# Side-chain replacements in a minibinder against an IS200-like transposase

The target was a transposase IS200-like protein from Alcanivoracaceae. Its modelled binding site was a mostly helical surface, where leucines and aromatic side chains lay among charged and polar ones.

Target sequence: MSSKERVLLQGVPHYVVHKTRDGSPIFRTTVDFNYCERQLLELRREYEVEIHAWCLLPGEVHLLITPTGRATEVSRFMKGLSCRTALFFKKIHGEESPWESRFLSTPVQPSQWVLTIMRMIELLPVTRGLVQKINQYAHSSLRMRCEKTQTSWLDDPEEYLRLGQDRDERRLAYRDYLRLGNNPKEVDFIVNAVTRGLVTGSDRFIREVAEKYGERVYGRPRGRPRKKPRQDSDGPPGDDSEE

Starting minibinder, 64 residues: SAEKTYITYILVNTPEEKRPERRKILESKDPEKLRKLFRELQEEGLGPAAFELKSYMSLLGIKP

Predicted starting complex, target first:
């Protein structure tokens, strides 16, 4: 039994990633991308999930979603998306889906990491070198969030709503935030958490989740021996460098 | 402005009860107050507020 049960938390945002094997493209044309985007909206209506941000790369799906029903709605949503895109790929291209067997996920501490992850997701086309400017990529939630003329079906998280009193204030504040670019240490923290199936949050948040759900949420702190008895500490994960 | 954006982002990632005091500190641009705040954020657990405060201090030419 090599597979580990996912940590899924009801009412908590999750950063989820589904990748293809070796980066093989499952979205090759605009038709492929548009089909997947339509499925995001349809599955959002079918399952009890909120979608806060998304980006479709040729071989990757990146989402920030919250299960408003049972926590397992995350897995059901992702299974539905993977199945529909795989069937469409076979229908249109005549090939078996290149999806990896499992998606990656990390629960996200609400008050601290949500905007950081939204930025990271919506900057992916720039950070991967697909486009030079963030508004040049059509296959992400960025345009729905930042363009005045586009109708948005996104579910705005509380952290985004706090950026301003109306939609225009929030939109402009968020665009300024995107312009700062990613913080490399923040990105490293998030990528490590999602790749390893850990919780994205402070040591205290992680311990609280671990007490409720057991060892499945626990990750090894950076630079700390695992054999030493646990101590009551509200300190950061590992050390101050967070690398 | 980048300064205003950093302040907004740091505060959004701050518990509501601490935001008024921390806004005052961030707007003061006082090096010793900012260093004290950075130490507080490190002790609370590293997260986006600490990382962005370090970037804000760097923008202002202030060493941690």

The binder faced this site mainly with helices 1 and 4. Each round made one replacement in the template, meaning the best design up to that point, and was judged against it. All structures and binding outcomes here were computed, with no experiment behind them.

## 1. Glutamate 52 to aspartate

In binder helix 4, Glu52 formed a salt bridge with target Arg119 while lying near the like charge of target Glu186. The predicted verdict on the aspartate variant was an impaired binder, and the template stayed as it was.

The variant could not be placed reliably on the target. Aspartate keeps the charge but is one methylene shorter, so reach may have mattered.

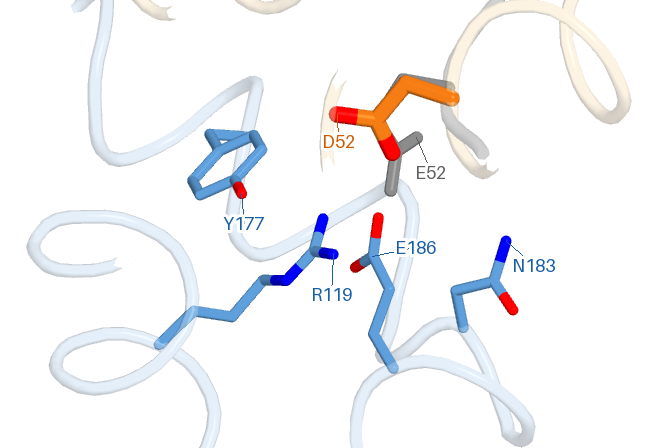
Glutamate 52 to aspartate, with the old side chain in gray, the new one in orange, and target Arg119, Tyr177, Asn183 and Glu186 in blue. In every panel, a dashed line is a polar contact in that particular model; only those that persist from model to model count as bonds in the text.

## 2. Lysine 54 to glutamate

The binder's Lys54, also in helix 4, had no lasting contact with the target. Carrying glutamate there, the binder was predicted to bind far better, and this variant became the template.

Glu54 formed a salt bridge with target Lys185. Reversing the charge probably turned an unhelpful neighbour of that lysine into an attractive partner.

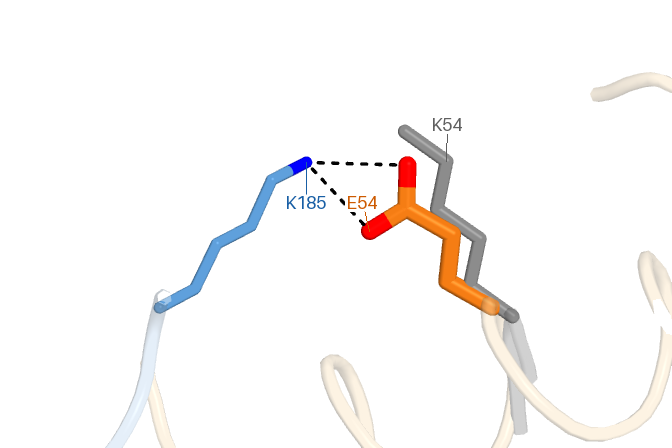
Lysine 54 to glutamate, shown with target Lys185.

## 3. Phenylalanine 51 to glutamine

Phe51 in binder helix 4 rested against target Trp113, Lys185 and Glu186, and made a backbone hydrogen bond to target Asn183. In the prediction, the glutamine variant seemed to bind far less strongly than the template, so it was dropped.

No trustworthy bound arrangement emerged. A flexible polar amide was probably a poor substitute for a broad ring that could cover the tryptophan and the carbon stems of the charged residues.

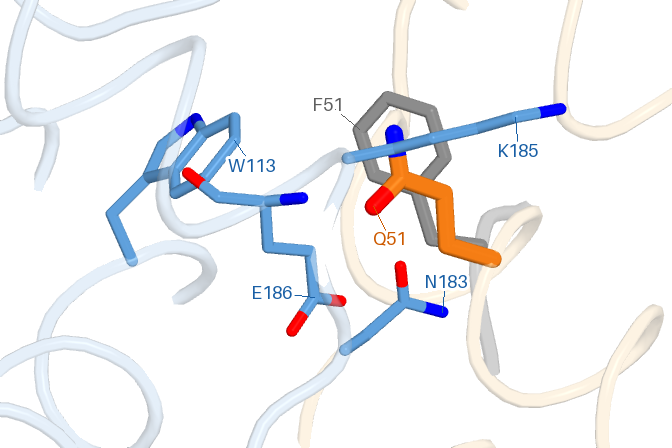
Phenylalanine 51 to glutamine, with target Trp113, Asn183, Lys185 and Glu186.

## 4. Tyrosine 9 to histidine

In binder helix 1, Tyr9 lay against target Leu115, Leu163 and Tyr177 and hydrogen-bonded to the backbone of target Ala173. The computed verdict for histidine was a roughly equivalent binder, which left the template unchanged.

His9 touched target Tyr177 and hydrogen-bonded to it, but gave up the other contacts. The new bond may have offset some of what the smaller ring lost.

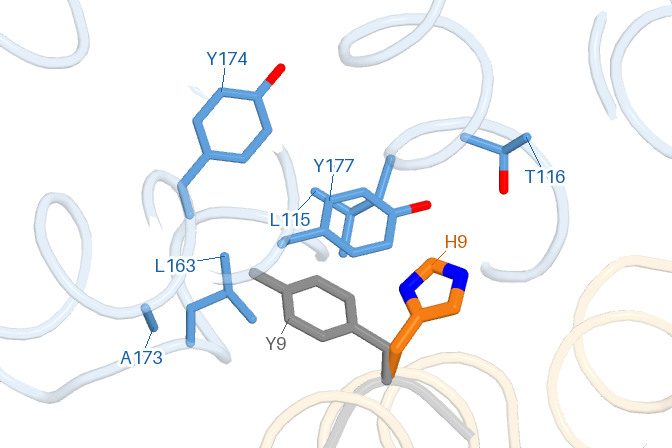
Tyrosine 9 to histidine, with target residues including Leu115, Leu163, Ala173 and Tyr177.

## 5. Tyrosine 9 to phenylalanine

This replacement removed the hydroxyl linking binder Tyr9 to the backbone of target Ala173, while keeping the ring. With phenylalanine, the binder was predicted to bind better than the template, and Phe9 was carried forward alongside Glu54.

The ring still met target Leu115, Leu163 and Tyr177, and now packed against Ala173 too. In such nonpolar surroundings, the hydrogen bond may not have repaid the cost of stripping water from the hydroxyl.

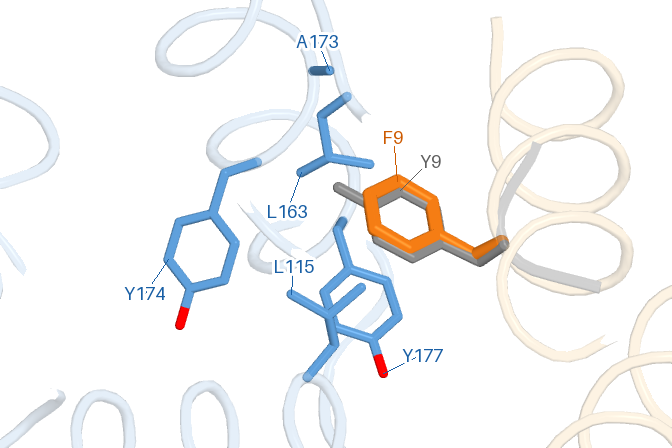
Tyrosine 9 to phenylalanine, among target Leu115, Leu163, Ala173, Tyr174 and Tyr177.

## 6. Phenylalanine 51 to glutamine, with Phe9 present

The replacement from round 3 recurred on the updated template, where binder Phe51 still contacted target Trp113, Asn183, Lys185 and Glu186. The modelled variant appeared to bind far less strongly, and Phe51 stayed.

This time the contacts could be read: Gln51 lay against target Lys185 and Glu186, but lost Trp113 and the backbone hydrogen bond to Asn183. That suggested the ring both covered the tryptophan and helped seat the helix.

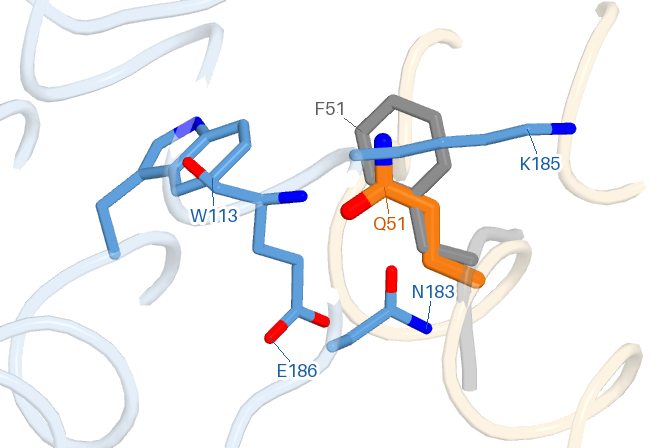
Phenylalanine 51 to glutamine, beside target Trp113, Asn183, Lys185 and Glu186.

## 7. Serine 55 to aspartate

Ser55 in binder helix 4 hydrogen-bonded to Asn183, in a loop of the target. The aspartate variant was rated an about equivalent binder in the prediction and was not adopted.

Asp55 bonded to the same asparagine. Both side chains can accept a hydrogen bond from an amide, and the added charge apparently made little difference.

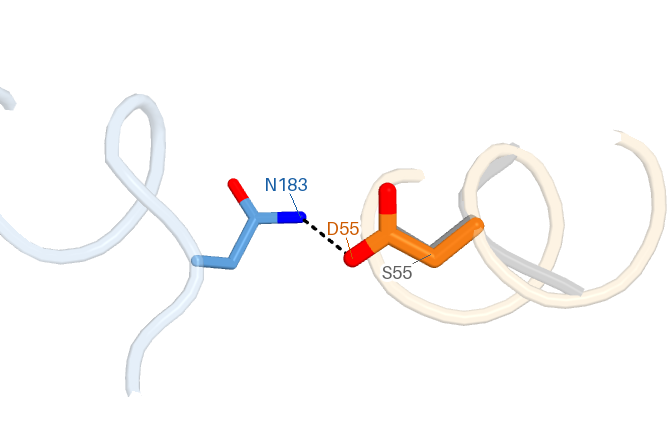
Serine 55 to aspartate, with target Asn183.

## 8. Glutamate 54 to tyrosine

The binder's Glu54 was paired with target Lys185 in a salt bridge. Carrying tyrosine instead, the binder was expected to bind far worse than the template, which kept its glutamate.

Tyr54 found no stable partner on the target. An aromatic ring can interact with a lysine, but nothing of the kind persisted here, so losing the charge pair was the likely cause.

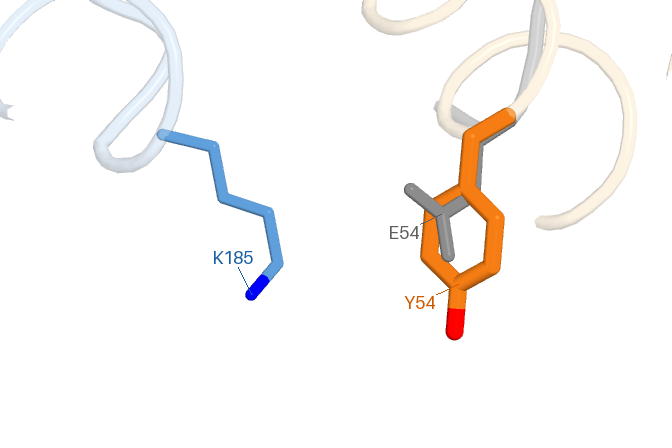
Glutamate 54 to tyrosine, with target Lys185.

## 9. Serine 55 to glutamate

Here a longer acid replaced binder Ser55, the hydrogen-bond partner of target Asn183. The variant seemed, by computation, to bind about as strongly as the template, and serine remained.

Glu55 only grazed the asparagine, while binder Asn13 picked up a contact with target Gln112. Either the hydrogen bond was worth little, or the distant gain compensated for it.

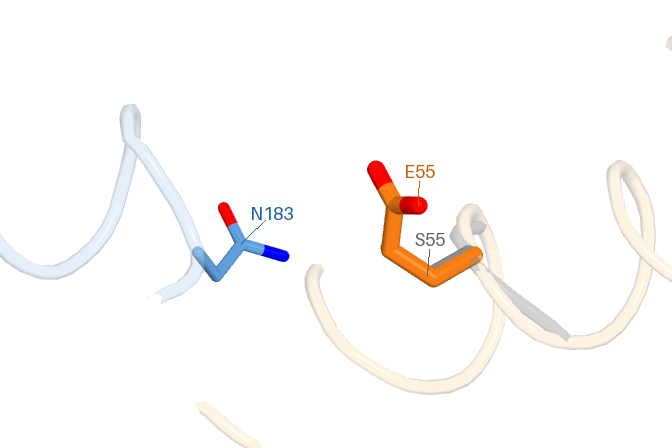
Serine 55 to glutamate, shown with target Asn183.

## 10. Glutamate 52 to arginine

Binder Glu52 bridged to target Arg119 but also pressed against the negatively charged target Glu186. The predicted verdict on reversing its charge was a roughly equivalent binder, so the template did not change.

Arg52 lost the salt bridge, hydrogen-bonded to target Thr116 and Tyr177, and lay against that tyrosine. Taken with round 1, this suggested that enough length to reach a polar partner mattered more than the sign of the charge.

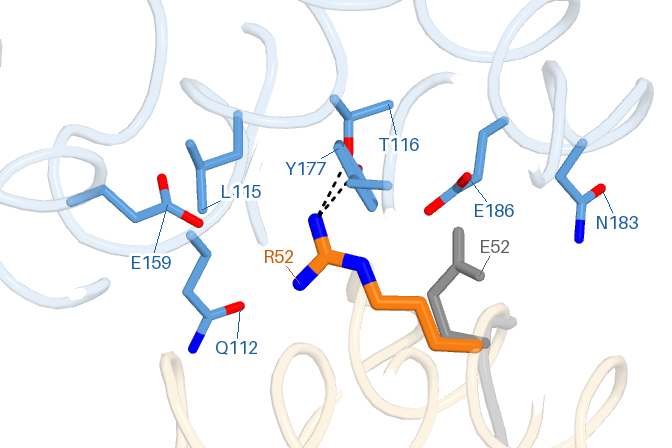
Glutamate 52 to arginine, with target residues including Thr116, Tyr177 and Glu186.

## 11. Proline 48 to isoleucine

Pro48 in binder helix 4 sat against target Gln112 and Trp113. With isoleucine there, the binder was predicted to bind worse than the template, and proline was retained.

Ile48 kept target Trp113 and exchanged Gln112 for Thr116 and Glu186, and the binder moved on the target. Proline's compact, rigid ring may have allowed a fit that the branched side chain disturbed.

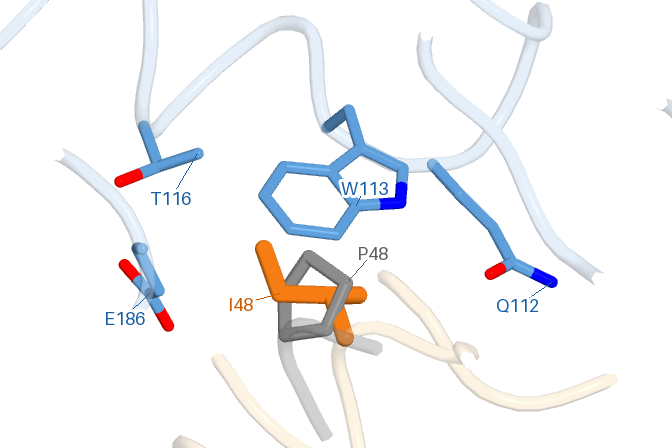
Proline 48 to isoleucine, with target Gln112, Trp113, Thr116 and Glu186.

## 12. Threonine 5 to aspartate

Thr5 in binder helix 1 touched target Asp176 and Leu180. The aspartate variant appeared in the model to bind far less strongly than the template and was set aside.

Asp5 kept both neighbours but put a negative charge beside target Asp176, and binder Phe9 lost its contact with target Ala173. Repulsion plausibly loosened this stretch of the helix.

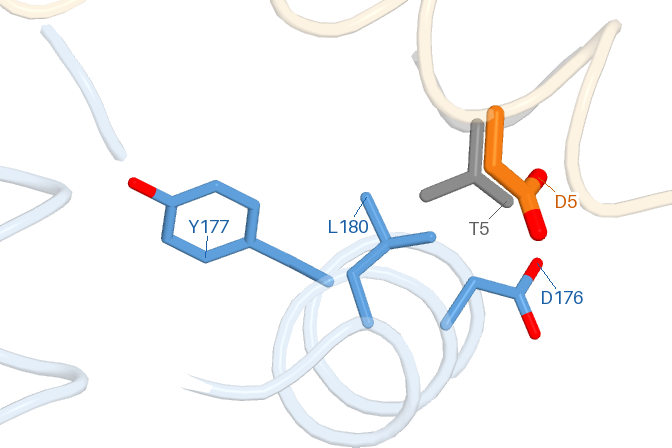
Threonine 5 to aspartate, with target Asp176, Tyr177 and Leu180.

## 13. Arginine 23 to lysine

Arg23 lay in binder helix 2 and had no persistent target contact. For the lysine variant, the computed verdict was an essentially equivalent binder, and the template stood.

Lys23 did not engage the target either. Keeping the charge at a position away from the interface presumably changed little.

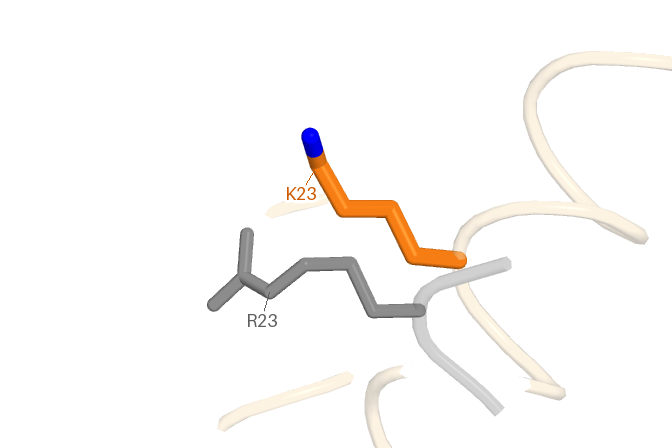
Arginine 23 to lysine, with no target residue near enough to be drawn.

## 14. Tyrosine 6 to methionine

Tyr6 in binder helix 1 leaned on target Leu180. Carrying methionine, the binder was modelled as binding worse than the template, so tyrosine stayed.

Met6 touched the same leucine, so the contacts alone did not explain the decline. One possibility was that a flat, rigid ring covered the leucine better than a flexible chain.

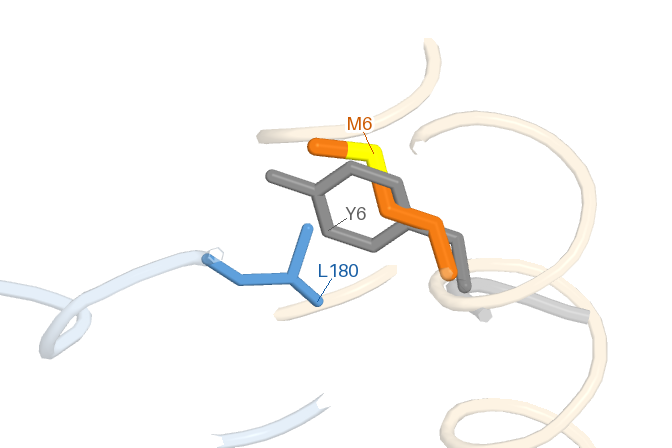
Tyrosine 6 to methionine, beside target Leu180.

## 15. Phenylalanine 51 to lysine

This round put a positive charge in place of binder Phe51, whose ring lay on target Trp113, Lys185 and Glu186. The prediction suggested that the variant bound far less strongly than the template, and it was discarded.

Its position on the target was too uncertain to assign contacts. As with glutamine, loss of aromatic packing was the likely problem, and the nearby target Glu186 apparently offered no rescue.

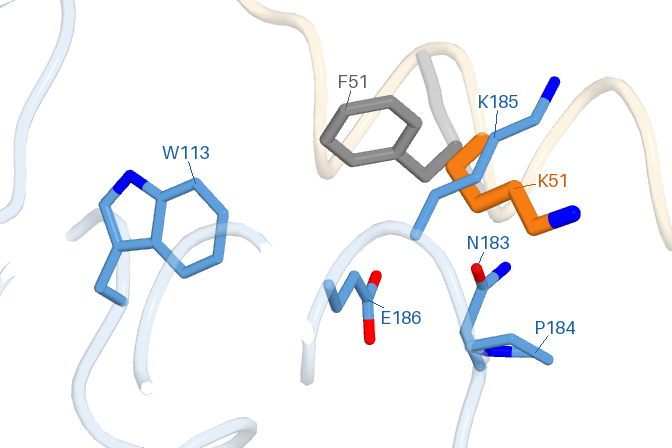
Phenylalanine 51 to lysine, laid onto the earlier design's pose, with target Trp113, Asn183, Pro184, Lys185 and Glu186.

## 16. Threonine 5 to tryptophan

The binder's small Thr5, next to target Asp176 and Leu180, gave way to a large aromatic residue. The predicted verdict was a severely impaired binder, and threonine was kept.

Trp5 touched target Ala173 and Asp176 and hydrogen-bonded to the latter, but left Leu180. As in round 12, binder Phe9 lost target Ala173, suggesting that either bulk or negative charge here could unsettle packing one helical turn away.

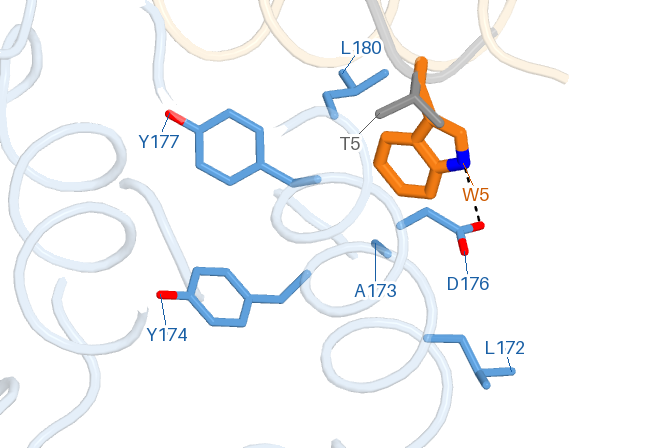
Threonine 5 to tryptophan, with target residues including Ala173, Asp176 and Leu180.

## 17. Glutamate 54 to tryptophan

Binder Glu54 still held its salt bridge to target Lys185. With tryptophan in its place, the binder was predicted to bind far worse, leaving the template unchanged.

Trp54 made no sustained contact with the target. Together with the lysine and tyrosine variants, this pointed to negative charge as the useful property here.

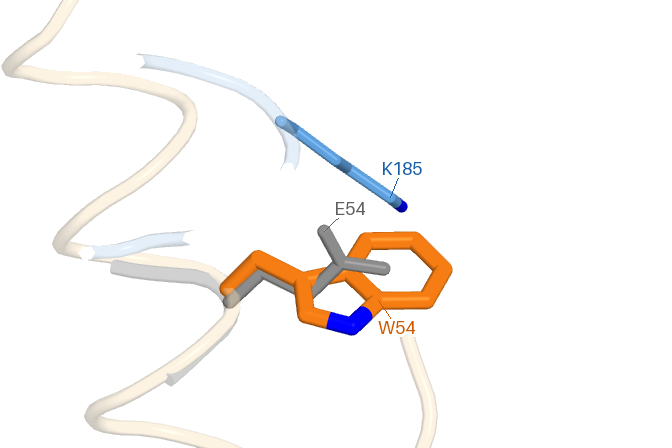
Glutamate 54 to tryptophan, shown with target Lys185.

## 18. Asparagine 13 to phenylalanine

Asn13 in binder helix 1 only brushed target Ser111 and Gln112. The phenylalanine variant seemed in the prediction to bind more strongly than the template, and took its place.

Phe13 packed against target Leu115 and Tyr177, while binder Phe51 gained packing against target Asn183. The new ring probably covered nonpolar surface that the short amide had left unused.

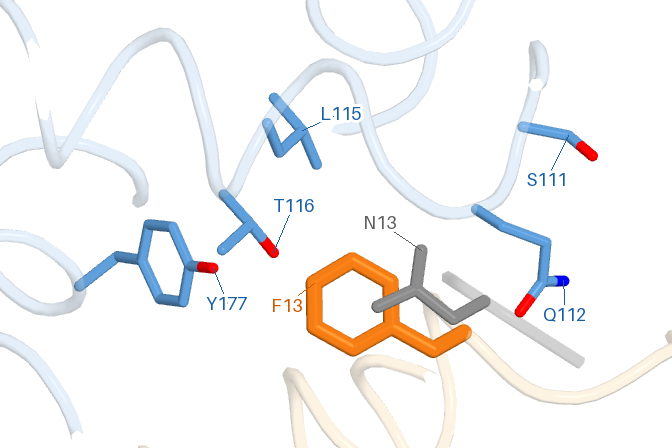
Asparagine 13 to phenylalanine, with target Ser111, Gln112, Leu115, Thr116 and Tyr177.

## The best design and what the predictions favored

The best design combined lysine 54 to glutamate, tyrosine 9 to phenylalanine and asparagine 13 to phenylalanine. It was predicted to bind far better than the start, with a confidently modelled interface.

Final sequence: SAEKTYITFILVFTPEEKRPERRKILESKDPEKLRKLFRELQEEGLGPAAFELESYMSLLGIKP

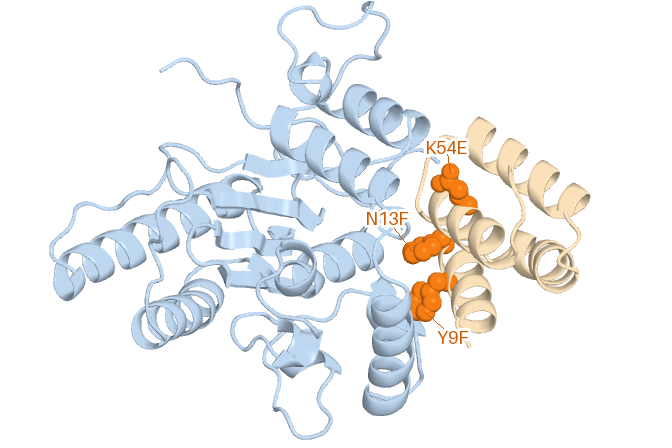
The whole final complex, with the target in pale blue, the binder in pale orange and the side chains that differ from the start as orange spheres.

On binder helix 1, the predictions favored nonpolar rings at positions 9 and 13. In the final model, Phe9 covered target Leu163, Ala173 and Tyr177, Phe13 covered target Leu115 and Tyr177, and binder Val12 added a contact with target Leu163. Nearby, tyrosine was preferred to methionine at position 6, and small, neutral threonine suited position 5 beside target Asp176.

On binder helix 4, they favored phenylalanine at 51 against target Trp113, glutamate at 54 opposite target Lys185, and compact proline at 48. Position 52 accepted a long side chain of either charge, and position 55 tolerated serine or either acid.

The binder replacements to avoid, according to the predictions, were acidic or bulky residues at 5, methionine at 6, isoleucine at 48, polar or charged residues at 51, the short aspartate at 52, and lysine or aromatic residues at 54.